# Antibody variants against a KANL3/Tex30 alpha/beta hydrolase-like protein

Target, a KANL3/Tex30 alpha/beta hydrolase-like domain-containing protein from Glycine subgen. Soja: MVACMKDINVSAVVCLGYPLKGINGAVRDETLLQLTVPTKFVQGSKDALCPLEKLEATRKKMKVPNELHVIDGGDHSFKIGKKHLQANNSTQDEAEDVAVQAIAAFFFRSLEG

Starting antibody Fv, numbered sequentially along each chain: VH: QVQLVQSGAEVKKPGSSVKVSCKASGGTLRVIVISWVRQAPGQGLEWMGWIGQEFGGPNYAQKFQGRVIITADESSNTAYMELNSLKSEDTAVYYCAKLSLRLRDGGGGISPYGLDIWGQGTMVTVSS VL: DIVLTQTPLSLPVSLGDQASISCRSSQSLLDSNGDSSLHWYLQKPGQSPKLLIYKVSDRASGVPDRFSGSGSGTDFTLKISRVEAEDLGVYFCSQSDLLLRTTFGAGTKLELK

Backbone model:
Amino acid sequence: MVACMKDINVSAVVCLGYPLKGINGAVRDETLLQLTVPTKFVQGSKDALCPLEKLEATRKKMKVPNELHVIDGGDHSFKIGKKHLQANNSTQDEAEDVAVQAIAAFFFRSLEG
Amino acid sequence: QVQLVQSGAEVKKPGSSVKVSCKASGGTLRVIVISWVRQAPGQGLEWMGWIGQEFGGPNYAQKFQGRVIITADESSNTAYMELNSLKSEDTAVYYCAKLSLRLRDGGGGISPYGLDIWGQGTMVTVSS
Amino acid sequence: DIVLTQTPLSLPVSLGDQASISCRSSQSLLDSNGDSSLHWYLQKPGQSPKLLIYKVSDRASGVPDRFSGSGSGTDFTLKISRVEAEDLGVYFCSQSDLLLRTTFGAGTKLELK
Repeated sequence: MVACMKDINVSAVVCLGYPLKGINGAVRDETLLQLTVPTKFVQGSKDALCPLEKLEATRKKMKVPNELHVIDGGDHSFKIGKKHLQANNSTQDEAEDVAVQAIAAFFFRSLEG
Repeated sequence: QVQLVQSGAEVKKPGSSVKVSCKASGGTLRVIVISWVRQAPGQGLEWMGWIGQEFGGPNYAQKFQGRVIITADESSNTAYMELNSLKSEDTAVYYCAKLSLRLRDGGGGISPYGLDIWGQGTMVTVSS
Repeated sequence: DIVLTQTPLSLPVSLGDQASISCRSSQSLLDSNGDSSLHWYLQKPGQSPKLLIYKVSDRASGVPDRFSGSGSGTDFTLKISRVEAEDLGVYFCSQSDLLLRTTFGAGTKLELK
């Protein structure tokens, strides 16, 4: 699920599960390179539509401050396999809560500049 | 669910310092805002400050600026409050508490939802 | 600085009574969404405070529906429809601002006649 949220009072963007790979595997970063406000990415580490190495390359080209929260083991829908959760003594709900809290921190910092 | 467990009671002499710990479980202090609140015997609640590593804190109440140091250690998932130059009026129960934050509808920032999880409190007695 | 004034400071009751506690803010607590970050806590004897009502009127998890909150702007009320023994203690109103600073009212002691 792809979503970008813009906060009128904060002037910042959060991208949830951005599909960086296009049709035939080409990087689709044109819109991201045009962003003019602080940007946060939230991505699953196992999201096949957004290899983290490719996202890192795009983030380095971006002209705005940007940051990344990785959902360890998460797919494109941020779902984490049961064995992965057990190996890390975690739950799906806990991983989602951490991501939401990271987004809240990003917006708070953006309020103050 | 997040739980907060504080260090044990302390008896201190005037002029000394105290450092109270607050260990979190069920969540990571990296993204959690911890507030410190004290309550002198028979008195109300007094906010001292907050810390949240990704929120850019610590932030202190003006009354305690210069005497309080609030820190957090992500590796042990523990927050600390240190109060220096203790006086008898610093005798109180010291609480750590998690500030609940939610995203506002429509992506309009964040909204504080109160201190939803509290530690058990740490009694600090300052006497000669 | 925002000041929260609670009345009464002491509220003697019999079990089964209705109880009503007022909290008045020195400044309007309305934000741009029309919401107010006004919360209520109960501290039972010998215990930590416990969040009871958040955002004026929403009950925290596990709080019985005999507790209700209301108000807007500067005037807020907590009501208990039928007081039970477990409700005795000190009630605090509180507000948090966008810098995450917190203010408490002085408290209202709900106690048996």

Nothing here comes from an experiment: structures and binding outcomes are all computed.

## Variant 1

What would you expect from heavy-chain Leu103→Trp, with the starting design as the reference?

Result: Expect weaker binding. In CDR-H3, leucine rests against the target's helical Ile103, Ala104 and Phe107, whereas tryptophan cannot be placed reliably. Its rigid rings may be too bulky here.

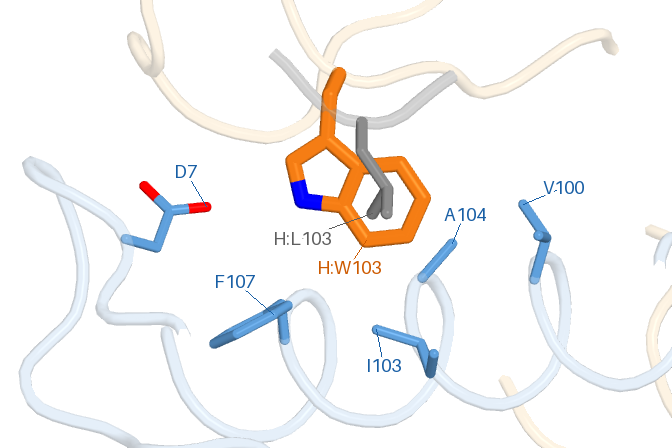
Heavy-chain Leu103→Trp near target Ile103, Ala104 and Phe107, with the old side chain gray, the new one orange and the target blue. These views use one predicted model apiece and draw its polar contacts as dashes; only those that persist from model to model count as bonds in the text.

## Variant 2

Claim: heavy-chain Leu101→Phe makes a better binder than the reference. Agree or disagree?

Result: Agree, it is predicted to bind better and becomes the reference. This CDR-H3 leucine has no lasting contact, but phenylalanine reaches target Ala104, whose small side chain plausibly leaves room for a ring.

The antibody also shifts, and heavy-chain Leu103 loses its original packing. Hydrogen bonds form from the heavy-chain Gln1 backbone to target Glu94 and from light-chain Ser32 to target Asn9.

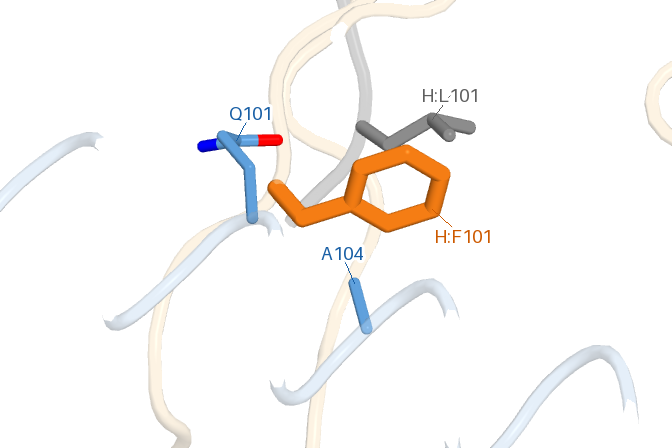
Heavy-chain Leu101→Phe with target Gln101 and Ala104.

## Variant 3

How should the combination of heavy-chain Val31→Lys, Ile32→Ser and Ile110→Gly rank against the reference?

Result: Far below it in predicted binding. In the reference, CDR-H1 Val31 meets target Gln101 and Ala102, its neighbor Ile32 has no stable contact, and CDR-H3 Ile110 covers target Ile103, Ala104 and Phe107. None of the replacements has a dependable position. Lost hydrophobic packing is a likely cause, though no single mutation can be blamed.

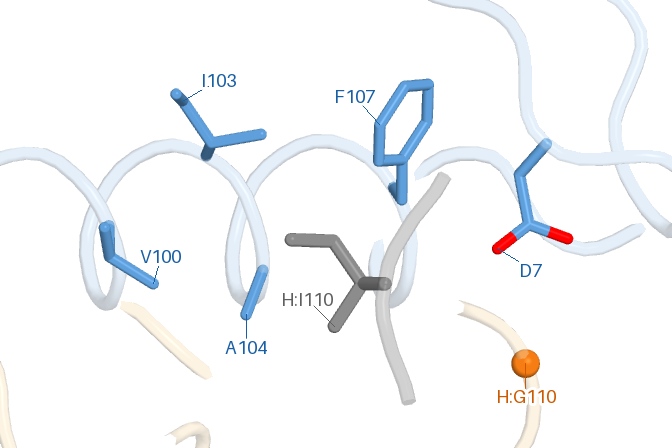
Heavy-chain Ile110→Gly, overlaid on the earlier pose, with target Ile103, Ala104 and Phe107.

## Variant 4

Suppose heavy-chain Gly108→Ser were introduced. What would happen to binding?

Result: Probably little change, so the reference stays. Glycine in CDR-H3 only grazes target loop residues Lys6 and Asp7; serine also brushes target Ile8, but its hydroxyl finds no partner. The heavy-chain Gln1 hydrogen bond disappears at no evident cost.

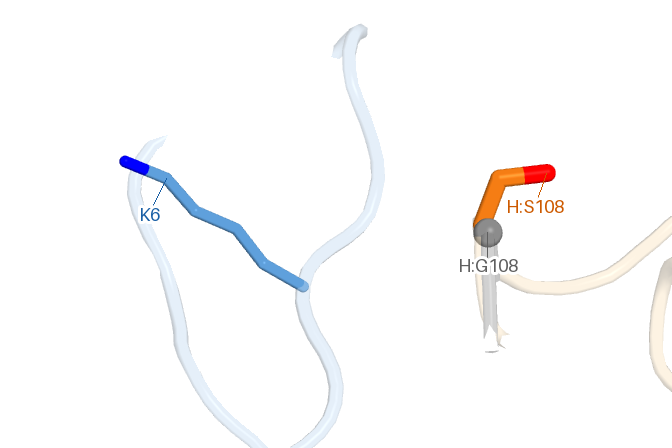
Heavy-chain Gly108→Ser with target Lys6.

## Variant 5

What would you expect if heavy-chain Gly27→Arg were applied?

Result: Expect weaker binding, leaving the reference unchanged. Where CDR-H1 glycine has no steady partner, arginine forms salt bridges with target Glu94 and Asp97, and both hydrogen-bonds to and lies against target Gln101.

However, the antibody moves. Heavy-chain Leu103 trades target Val100 for Ala104, and heavy-chain Ile110 gains target Phe108, while heavy-chain Gln1 and light-chain Ser32 lose their hydrogen bonds. This rearrangement may cost more than the charge pairing provides.

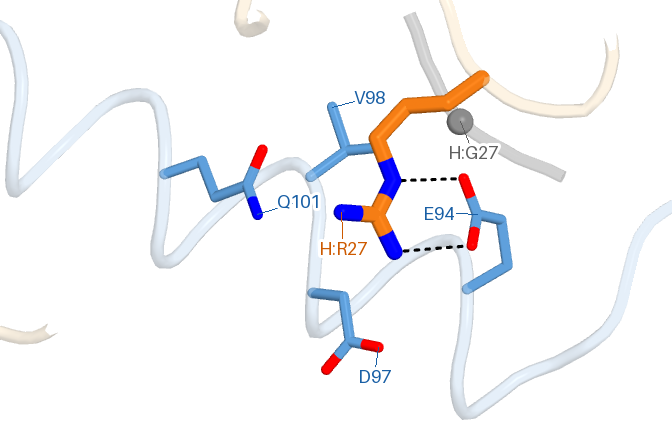
Heavy-chain Gly27→Arg with target Glu94, Asp97 and Gln101.

## Variant 6

Claim: heavy-chain Glu54→Asn improves on the reference. Agree or disagree?

Result: Disagree; predicted binding is far worse, and the mutation is dropped. This CDR-H2 glutamate holds target Arg109 through a salt bridge and a backbone hydrogen bond, while the shorter, neutral asparagine has no reliable placement. That pairing apparently outweighs any repulsion from nearby target Glu67.

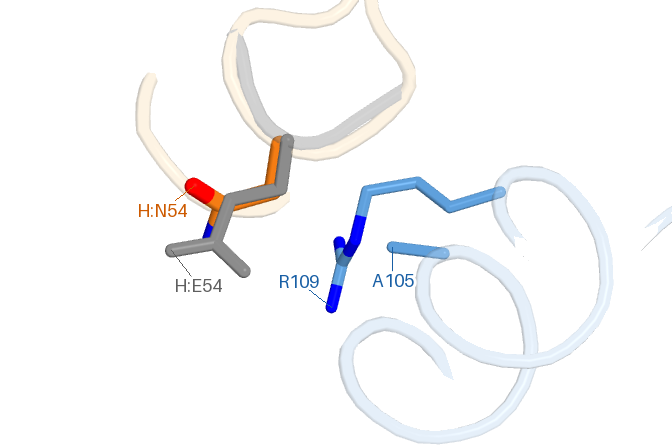
Heavy-chain Glu54→Asn with target Ala105 and Arg109.

## Variant 7

How should light-chain Asn33→His rank against the reference?

Result: Above it in predicted binding, so it becomes the new reference. Asparagine in CDR-L1 only skims target Ile8 and Asn9. Histidine hydrogen-bonds to target Asp7 and leans on Ile8, suggesting that a polar ring suits this loop's adjacent acidic and hydrophobic residues.

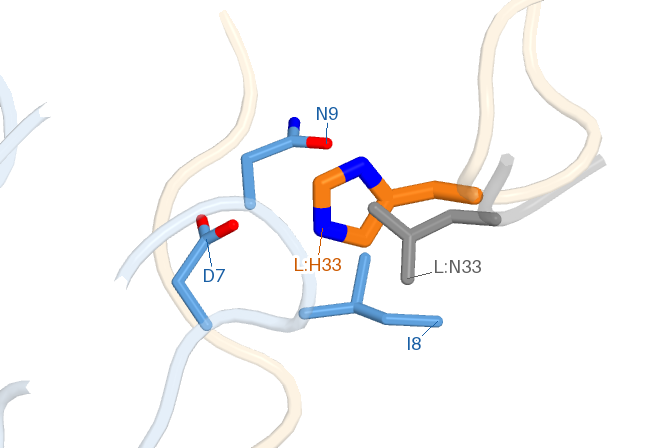
Light-chain Asn33→His with target Asp7, Ile8 and Asn9.

## Variant 8

Suppose heavy-chain Gly108→Ser were introduced into this new reference. What would happen?

Result: Probably little change, and glycine stays. Either residue makes only glancing contact with target Lys6 and Asp7, so the hydroxyl seems to add nothing.

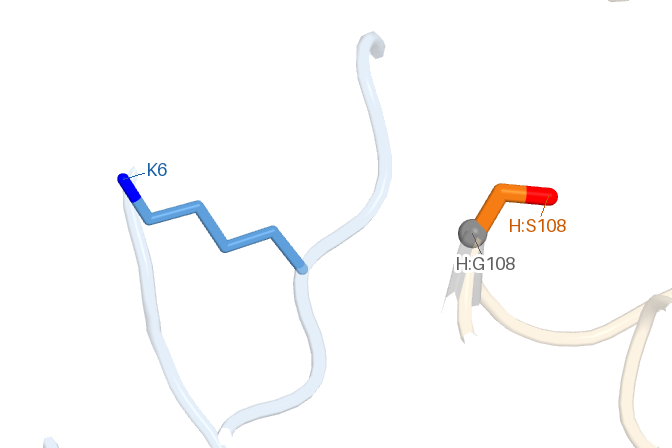
Heavy-chain Gly108→Ser beside target Lys6.

## Variant 9

What would you expect from heavy-chain Gly109→Phe?

Result: Expect weaker binding, so glycine is retained. Its backbone hydrogen-bonds to that of target Lys6, whereas phenylalanine instead presses against target Asp7. Heavy-chain Ile110 and light-chain His33 lose their hydrogen bonds to that aspartate. Heavy-chain Phe101 also leaves target Gln101, although heavy-chain Leu103 regains target Ile103. The ring probably disrupts a close polar fit between the loops.

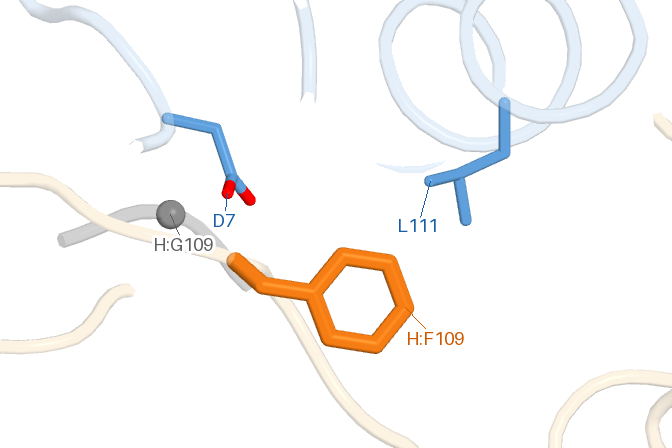
Heavy-chain Gly109→Phe with target Asp7 and Leu111, the old binder overlaid on the new pose.

## Variant 10

Claim: light-chain Leu99→Ile binds better than the reference. Agree or disagree?

Result: Disagree; it is predicted to be about equal and is not kept. Both CDR-L3 side chains just brush target Phe108, so moving the branch point likely matters little.

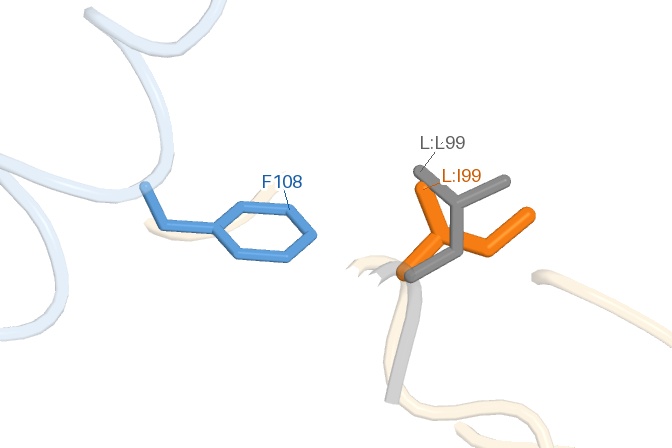
Light-chain Leu99→Ile with target Phe108.

## Variant 11

How should heavy-chain Arg102→Tyr rank against the reference?

Result: Below it in predicted binding, so arginine stays. Both residues in this CDR-H3 position scarcely reach target Val100, and heavy-chain Leu103 even gains packing against target Ile103. The contacts do not explain the decline.

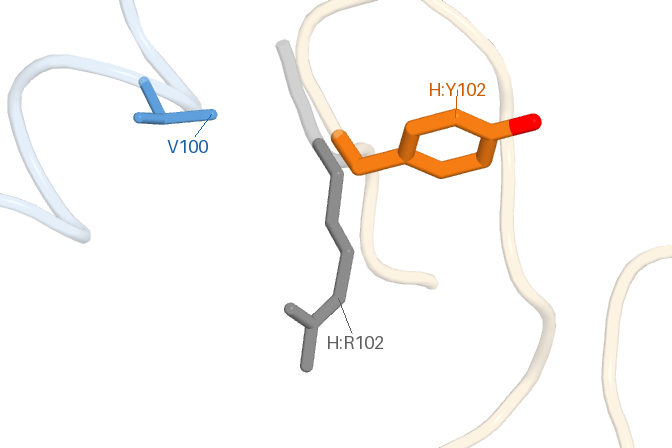
Heavy-chain Arg102→Tyr with target Val100.

## Variant 12

Suppose heavy-chain Gly27→Arg, Ile32→Asn and Tyr113→Pro were introduced together. What would happen to binding?

Result: It would likely improve, and all three enter the reference. Positions 27 and 113 (the latter in CDR-H3) have no persistent target contact before or after, so arginine lacks its salt bridges from variant 5. Asn32 newly grazes target Asp97 and Gln101, while heavy-chain Val31 loses target Ala102. These contacts do not account for the gain. Altered loop shape might, but no mutation can be credited individually.

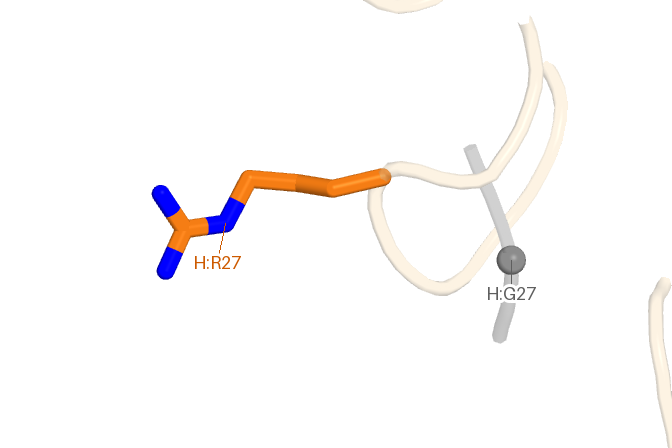
Heavy-chain Gly27→Arg, the old binder overlaid on the new pose, with no target residue close enough to draw.

## Variant 13

What would you expect from light-chain Ser32→Met?

Result: Expect roughly unchanged binding, so the reference stands. This CDR-L1 position exchanges a hydrogen bond to target Asn9 for hydrophobic contact with target Ile8, apparently an even trade.

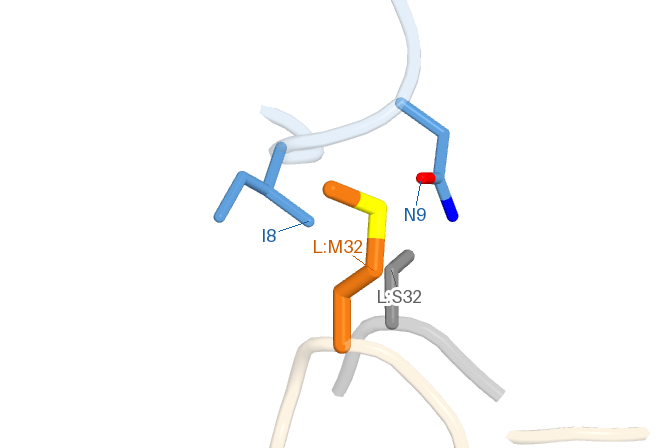
Light-chain Ser32→Met with target Ile8 and Asn9.

## Variant 14

Claim: heavy-chain Glu54→Asp with light-chain Ser32→Met and Leu98→Ser beats the reference. Agree or disagree?

Result: Disagree; it is predicted to bind worse and is set aside. Heavy-chain Asp54 keeps the backbone hydrogen bond to target Arg109 but loses the salt bridge. Light-chain Met32 rests on target Asn9 instead of hydrogen-bonding, and CDR-L3 position 98 remains at the fringe of target Phe108. Aspartate's shorter reach is a plausible cause, consistent with variant 6, but it is not tested alone.

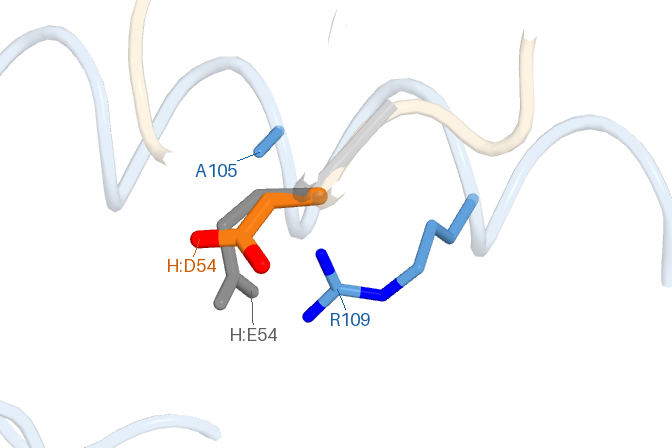
Heavy-chain Glu54→Asp with target Ala105 and Arg109.

## What the target wants

Variant 12 is the best design, carrying heavy-chain Gly27→Arg, Ile32→Asn, Leu101→Phe and Tyr113→Pro, plus light-chain Asn33→His. Its predicted binding is far better than the starting design's, with moderate confidence in the interface.

Final sequence: VH: QVQLVQSGAEVKKPGSSVKVSCKASGRTLRVNVISWVRQAPGQGLEWMGWIGQEFGGPNYAQKFQGRVIITADESSNTAYMELNSLKSEDTAVYYCAKLSFRLRDGGGGISPPGLDIWGQGTMVTVSS VL: DIVLTQTPLSLPVSLGDQASISCRSSQSLLDSHGDSSLHWYLQKPGQSPKLLIYKVSDRASGVPDRFSGSGSGTDFTLKISRVEAEDLGVYFCSQSDLLLRTTFGAGTKLELK

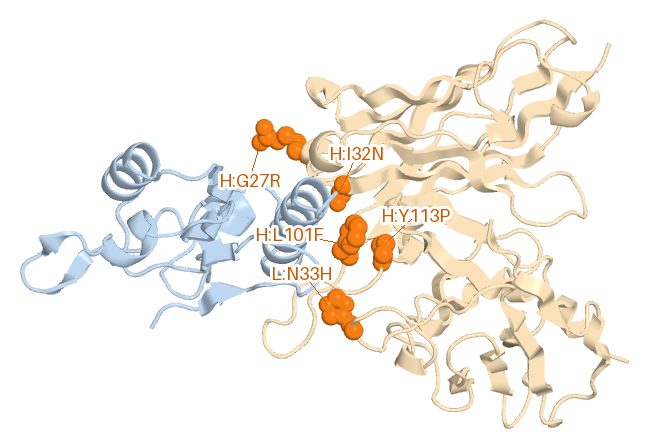
The final complex, with the target pale blue, the binder pale orange and mutated side chains as orange spheres.

The predictions favor hydrophobic cover for the target's helix: an aromatic ring at heavy-chain 101 against target Gln101 and Ala104, with aliphatic side chains at heavy-chain 31, 103 and 110. Heavy-chain Trp50 and Phe55 and light-chain Leu100 meet target Phe108, and heavy-chain Lys98 pairs with target Asp97, though these positions go untested.

They also favor a long acidic side chain at heavy-chain 54 for target Arg109. The target's Lys6–Asn9 loop appears to suit glycine at heavy-chain 109 and a hydrogen-bonding ring at light-chain 33.

The predictions argue against bulky rings at heavy-chain 103 or 109, tyrosine at heavy-chain 102, removing the charge at heavy-chain 54, and new salt bridges that come at the expense of the existing fit.